A binder for this prophage protein has to cover a greasy helical patch of methionine and alanine while also satisfying the histidines, basic side chains and exposed backbone nearby. Burying nonpolar surface is generally favorable, but burying a polar group is costly unless it finds a partner.

Target sequence: MKSIADINQQMNKVQSAIMALNAMNTTVQSVMIAGSKPVIRIARNGHCARLLEQGKASYTHVGHDGSGRFRQGVFELHGCRITWSESLH

Starting nanobody (VHH): EVQLVESGGGLVQPGGSLTLSCAASGSTISDDVNAWYRQAPGKKRELVAGIQDDGSTNYADSVKGRFTISRDNAKNSVYLQMNSLRAEDTAVYYCAVVRLSRLSNLHWGQGTLVTVSS

Predicted starting complex, target first:
Amino acid sequence: MKSIADINQQMNKVQSAIMALNAMNTTVQSVMIAGSKPVIRIARNGHCARLLEQGKASYTHVGHDGSGRFRQGVFELHGCRITWSESLH
Amino acid sequence: EVQLVESGGGLVQPGGSLTLSCAASGSTISDDVNAWYRQAPGKKRELVAGIQDDGSTNYADSVKGRFTISRDNAKNSVYLQMNSLRAEDTAVYYCAVVRLSRLSNLHWGQGTLVTVSS
Repeated sequence: MKSIADINQQMNKVQSAIMALNAMNTTVQSVMIAGSKPVIRIARNGHCARLLEQGKASYTHVGHDGSGRFRQGVFELHGCRITWSESLH
Repeated sequence: EVQLVESGGGLVQPGGSLTLSCAASGSTISDDVNAWYRQAPGKKRELVAGIQDDGSTNYADSVKGRFTISRDNAKNSVYLQMNSLRAEDTAVYYCAVVRLSRLSNLHWGQGTLVTVSS
């Protein structure tokens, strides 16, 4: 169980990350504070591709859902894990 | 390292115009995401306008059609043209940058005050 102080610290990290994501014109889909660092799921945009090219983001997962294969991208921002999904059509 | 210096704030009448400037040093603005935020007394800092590394722009609904963000890569500067100013636009305006190559924290300037009052 996380203390209130730990949760508040993670909420501050989330707020900082969201301000940067907002400047990057990025849509936040969900926020989860359940593990060692917050996870923020975003809609894929042009920044995701550029971060992959720069080595600042990477793919961590290839899976399958009802619409086909997908992969999950990830990068770090303000102590938060930022994730998005891509269809592999 | 990265330094952002805002200028151009001041007192203006409702319906008037101002141009804010943000001079950057320690970074190249053409490679980054640049934005203007504002903070009125007792309120949270809010995004006003952004310009992406690919040149596309975005605006808060409250300023859309009245404000225009632009940048001059040769001068390493970002601008905010503010037209049809209203009392509710009164705030300290901050220039900000997201360094995409490093994905560092948002970098902020010191702010420039805009007061819209008759």

All structures and binding effects here are computed estimates that await experimental confirmation. Numbering is sequential along each chain, not an antibody scheme. Each candidate is built on the template, the best design so far.

The first candidate, L100Q/L103I, edits two leucines in the binder's CDR3 loop: L100 rests on target H47, and L103 on target L51, F75 and L77. The predicted binding outlook is neutral. Q100 meets target L51 and K56, I103 moves to target E76, and binder D54 gains a salt bridge to target R50. New contacts may simply offset old ones, and the template stays.

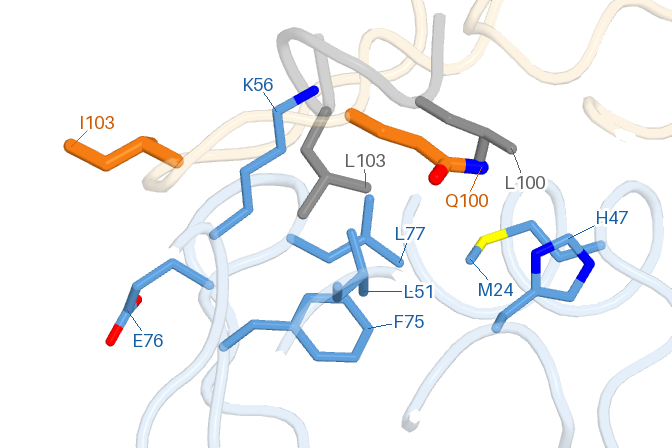
L100Q/L103I, with old side chains gray, new ones orange, and target residues including H47, L51 and E76 blue. The close-ups each come from a single predicted structure, whose polar contacts are dashed; the description keeps to bonds found in a majority of the models.

L100H puts an imidazole in place of the leucine against target H47. The computed binding call is no change. H100 hydrogen-bonds to H47 and reaches target L51, perhaps just repaying the cost of burying a polar ring.

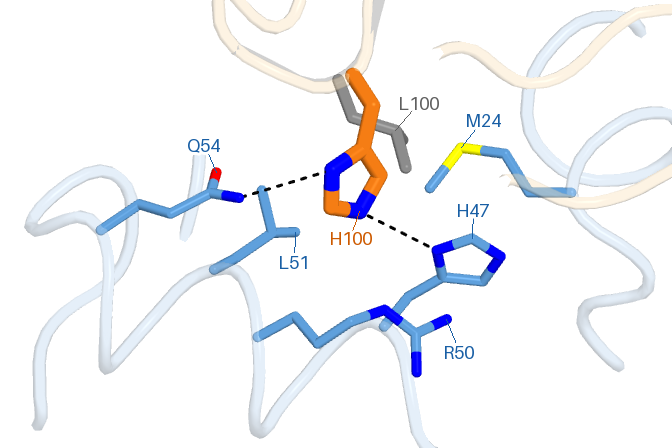
L100H beside target H47, R50 and L51.

N105W replaces a CDR3 asparagine that touches and hydrogen-bonds to target H78. The variant is predicted to perform on par with the template. W105 covers target L77 and H78, but the hydrogen bond goes and binder L103 leaves target F75 and L77, suggesting an even trade.

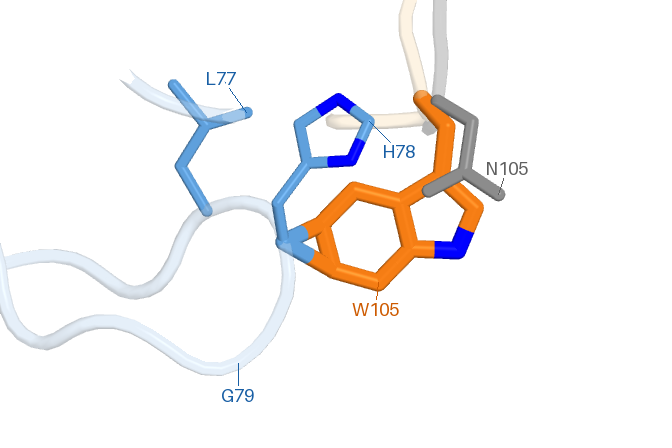
N105W beside target L77 and H78.

Q52L/L103H edits both L103, in its hydrophobic cluster, and CDR2's Q52, which touches target M24 and hydrogen-bonds to target H47 and the A23 backbone. The variant shows unchanged binding in the model. L52 keeps only nonpolar contacts, and H103 shifts to target E76. A new salt bridge from binder D54 to target R50 may compensate.

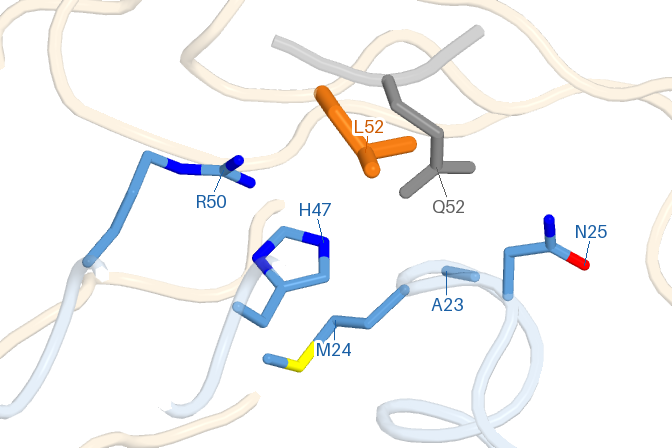
Q52L beside target A23, M24 and H47.

R102Y/L106I alters CDR3 where R102 grazes target K56 and L106 lies on target M19 and A20. Under these edits, predicted affinity holds steady. Y102 finds no lasting partner, while I106 contacts target A20 and H78 and makes a backbone hydrogen bond to the latter. A neutral pair can mean two silent edits or two that cancel.

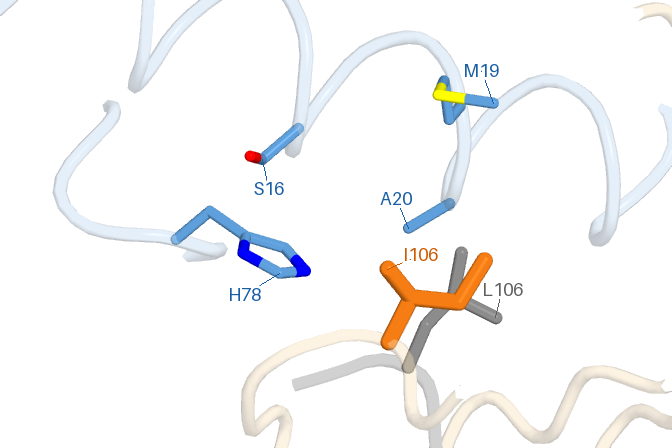
L106I beside target S16, M19, A20 and H78.

Q52K/N105S replaces two hydrogen-bonding amides, one facing target A23 and H47, the other target H78. The binding outlook is likely negative. No reliable pose emerges, so contacts cannot explain the loss or assign it to either edit.

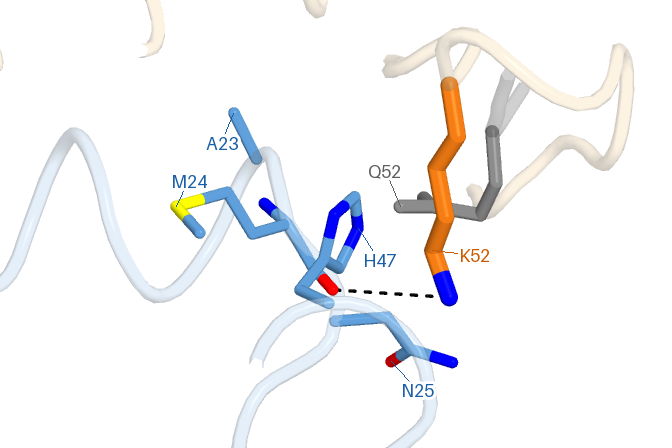
Q52K with target A23, M24 and H47.

L106I now comes alone, reshaping the leucine over target M19 and A20. The computed call is a gain, and this candidate becomes the template. I106 again trades M19 for packing and a backbone hydrogen bond at target H78, so branching nearer the backbone may seat the loop better. By comparison, R102Y appears to have masked the benefit earlier.

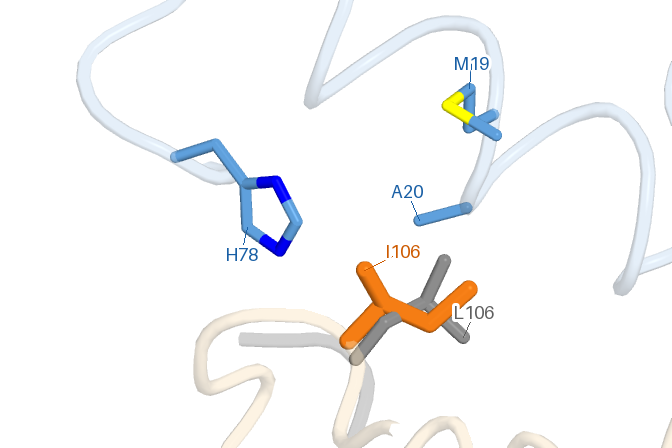
L106I beside target M19, A20 and H78.

R102K/S104D changes two marginal CDR3 contacts: R102 brushes target K56, and S104 target L77 and H78. The variant is predicted to perform far better than the template, and both edits are carried forward. K102 has no stable contact, but D104 makes a backbone hydrogen bond to target H78, and binder L103 pairs backbone to backbone with it as I106 lets go. The loop seems to align better with the target strand, though neither edit can be credited alone.

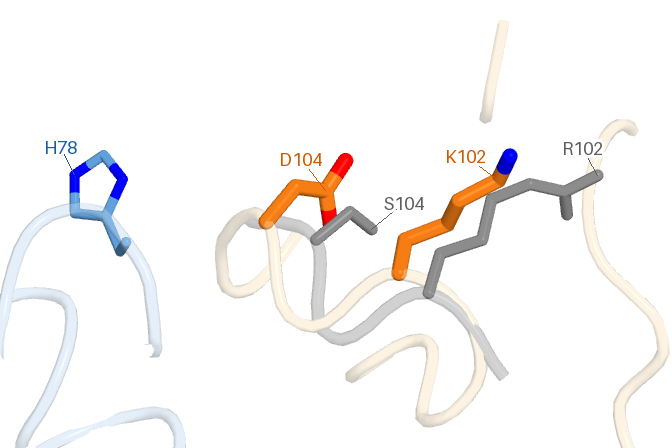
R102K/S104D with target H78.

A35Y enlarges a CDR1 alanine that only just reaches target A23. The variant shows far poorer predicted binding. There is no dependable pose to inspect, but a tyrosine may not fit so close to the helix.

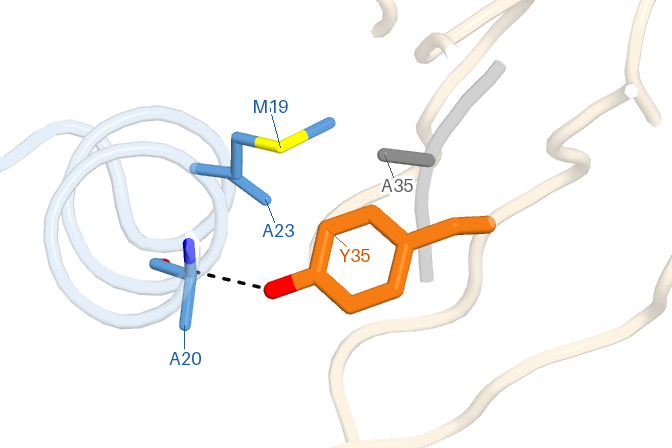
A35Y with target M19, A20 and A23.

S30K/I106L adds a charge at a CDR1 position with no steady contact and reverts I106, which now rests on target M19 and A20. Under this pair, expected affinity goes down. L106 keeps that packing and bonds to target H78, but binder L103 loses its backbone pairing with H78, and binder Y37 its bond to target A23. The reversion is the likelier cause, given isoleucine's earlier advantage.

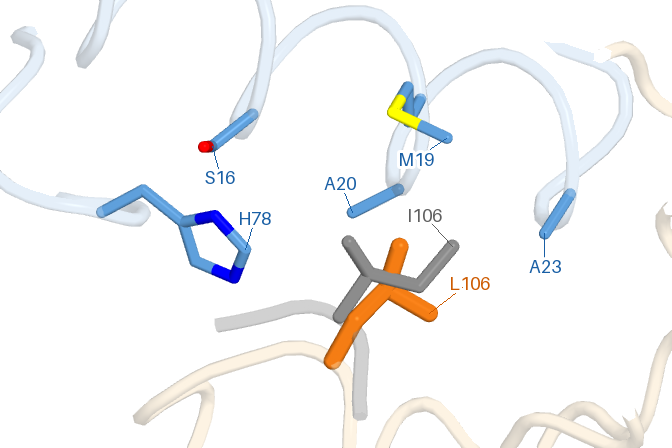
I106L beside target M19, A20, A23 and H78.

L100G removes the side chain that leans on target H47. The predicted outlook is strongly negative. G100 merely skims target L51 and Q54, and binder I106 slips off target M19. Lost packing and a floppier loop probably outweigh the hydrogen bonds gained elsewhere at target H78.

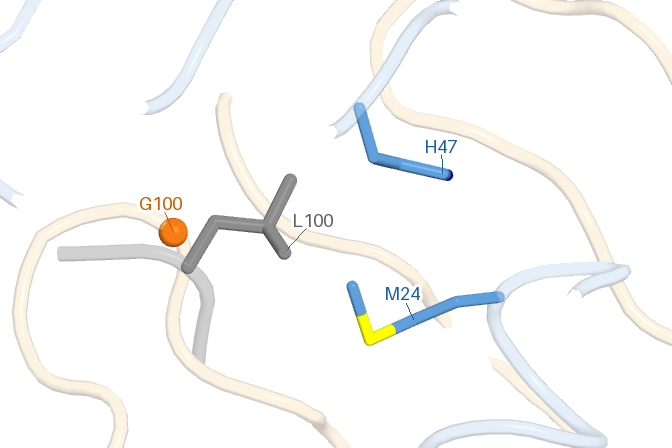
L100G beside target M24 and H47.

N58H edits a CDR2 asparagine lying against target N25. The modelled binding call is no change, so the template keeps N58. H58 retains that contact and adds target A23, an extra touch that seems worth little.

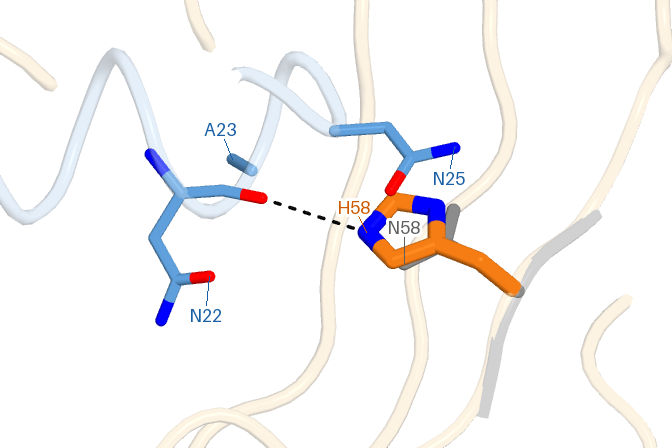
N58H beside target N22, A23 and N25.

S30K appears by itself, replacing the CDR1 serine that has no regular partner. The variant is expected to perform on par with the template and is not kept. K30 also stays clear of the target, which supports I106L as the source of the earlier pair's loss.

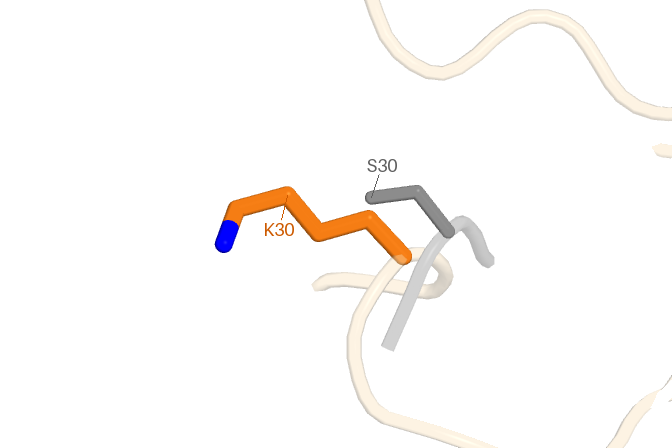
S30K, with no target residue close enough to draw.

Q52H puts a ring in place of the glutamine bridging target H47 and the A23 backbone. The variant shows much poorer computed binding. H52 still bonds to H47 and touches target M24 and N25, but loses the A23 bond. That loss may matter, although Q52L/L103H tolerates it on the earlier template, possibly thanks to its extra salt bridge.

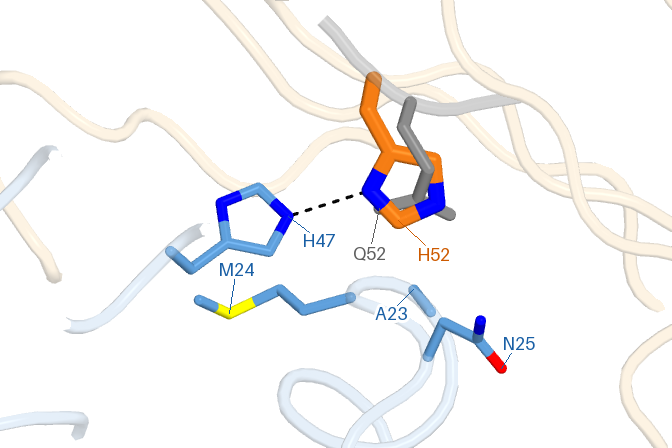
Q52H beside target A23, M24, N25 and H47.

L103V shortens the leucine that nestles against target L51 and L77 and pairs with the H78 backbone. Under this edit, predicted affinity falls sharply. V103 contacts target L51, K56 and F75, and the hydrogen bonds to target H78 pass from binder positions 103 and 104 to 105 and 106. Leucine's reach may be what holds this template's loop in alignment.

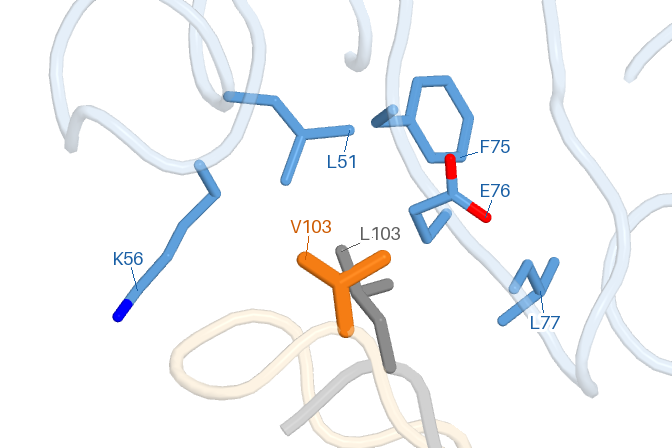
L103V beside target L51, K56, F75 and L77.

D53Q neutralizes the CDR2 aspartate that forms a salt bridge with target R50. The modelled outlook is negative. Q53 still touches R50 but cannot pair charges with it, a plausible reason for the loss. Binder L103 also gives up its backbone bond to target H78.

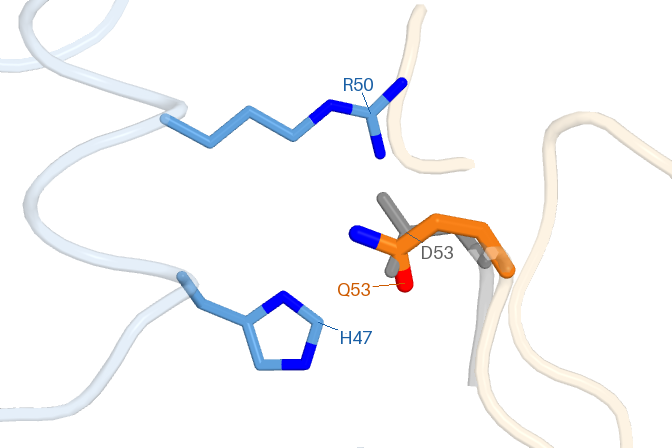
D53Q beside target H47 and R50.

L100Y sets a large aromatic group where leucine meets target H47. The computed call is a heavy loss. Y100 touches target M24, H47 and L51 and hydrogen-bonds to H47 and R50. However, binder L103 leaves target L77, and both L103 and D104 lose their bonds to target H78. The ring seems to win local contacts by displacing the rest of the loop.

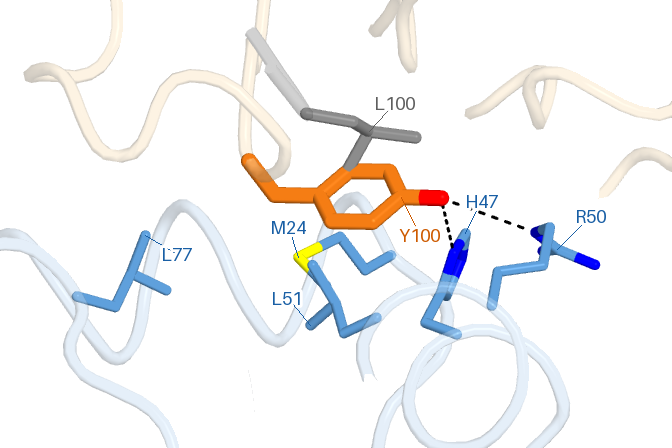
L100Y among target M24, H47, R50, L51 and L77.

D53L/S101Y replaces the aspartate paired with target R50 and a CDR3 serine that lightly touches target K56. The variant is predicted to perform far worse than the template. Y101 gains contacts with target Q54 and K56, but the salt bridge disappears, along with the bonds from binder L103 and D104 to target H78 and from binder Y37 to target A23. D53Q suggests that the lost charge contributes, though the two edits' shares are unknown.

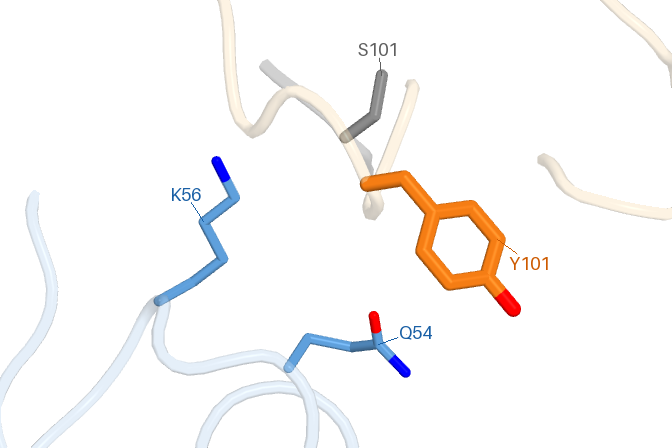
S101Y beside target Q54 and K56.

The best design overall carries R102K/S104D/L106I. It is predicted to bind far better than the starting nanobody, with moderate confidence in the modelled interface.

Final sequence: EVQLVESGGGLVQPGGSLTLSCAASGSTISDDVNAWYRQAPGKKRELVAGIQDDGSTNYADSVKGRFTISRDNAKNSVYLQMNSLRAEDTAVYYCAVVRLSKLDNIHWGQGTLVTVSS

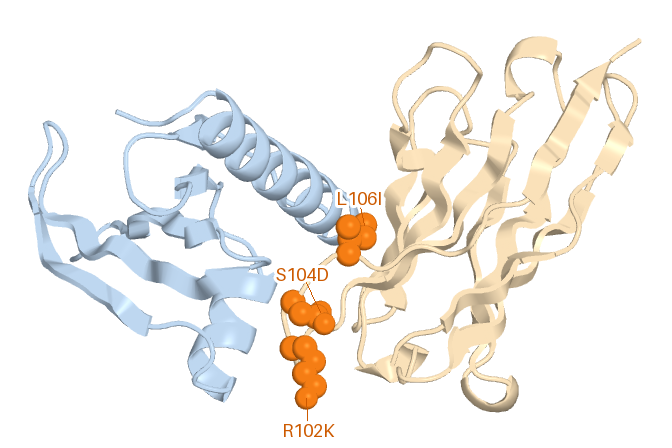
The final complex, with the target pale blue, the binder pale orange, and the R102K/S104D/L106I side chains as orange spheres.

The predictions favor a binder that covers target M19, A20, A23 and M24 with largely nonpolar side chains: V33, Y37, V98, W108 and isoleucine rather than leucine at 106. Beside this patch, they favor binder Q52 bridging target A23 and H47, and an acidic D53 facing target R50. In CDR3, they favor a medium-sized residue at 100, leucine at 103 against target L51 and L77, and the K102/D104 pair, with positions 103 and 104 making backbone hydrogen bonds to target H78.

The edits tried at binder positions 30 and 58 make little predicted difference. The ones to avoid are tyrosine at 35, histidine at 52, loss of charge at 53, glycine or tyrosine at 100, and valine at 103. Extra contacts are not expected to help if they pull CDR3 out of its backbone pairing with the target.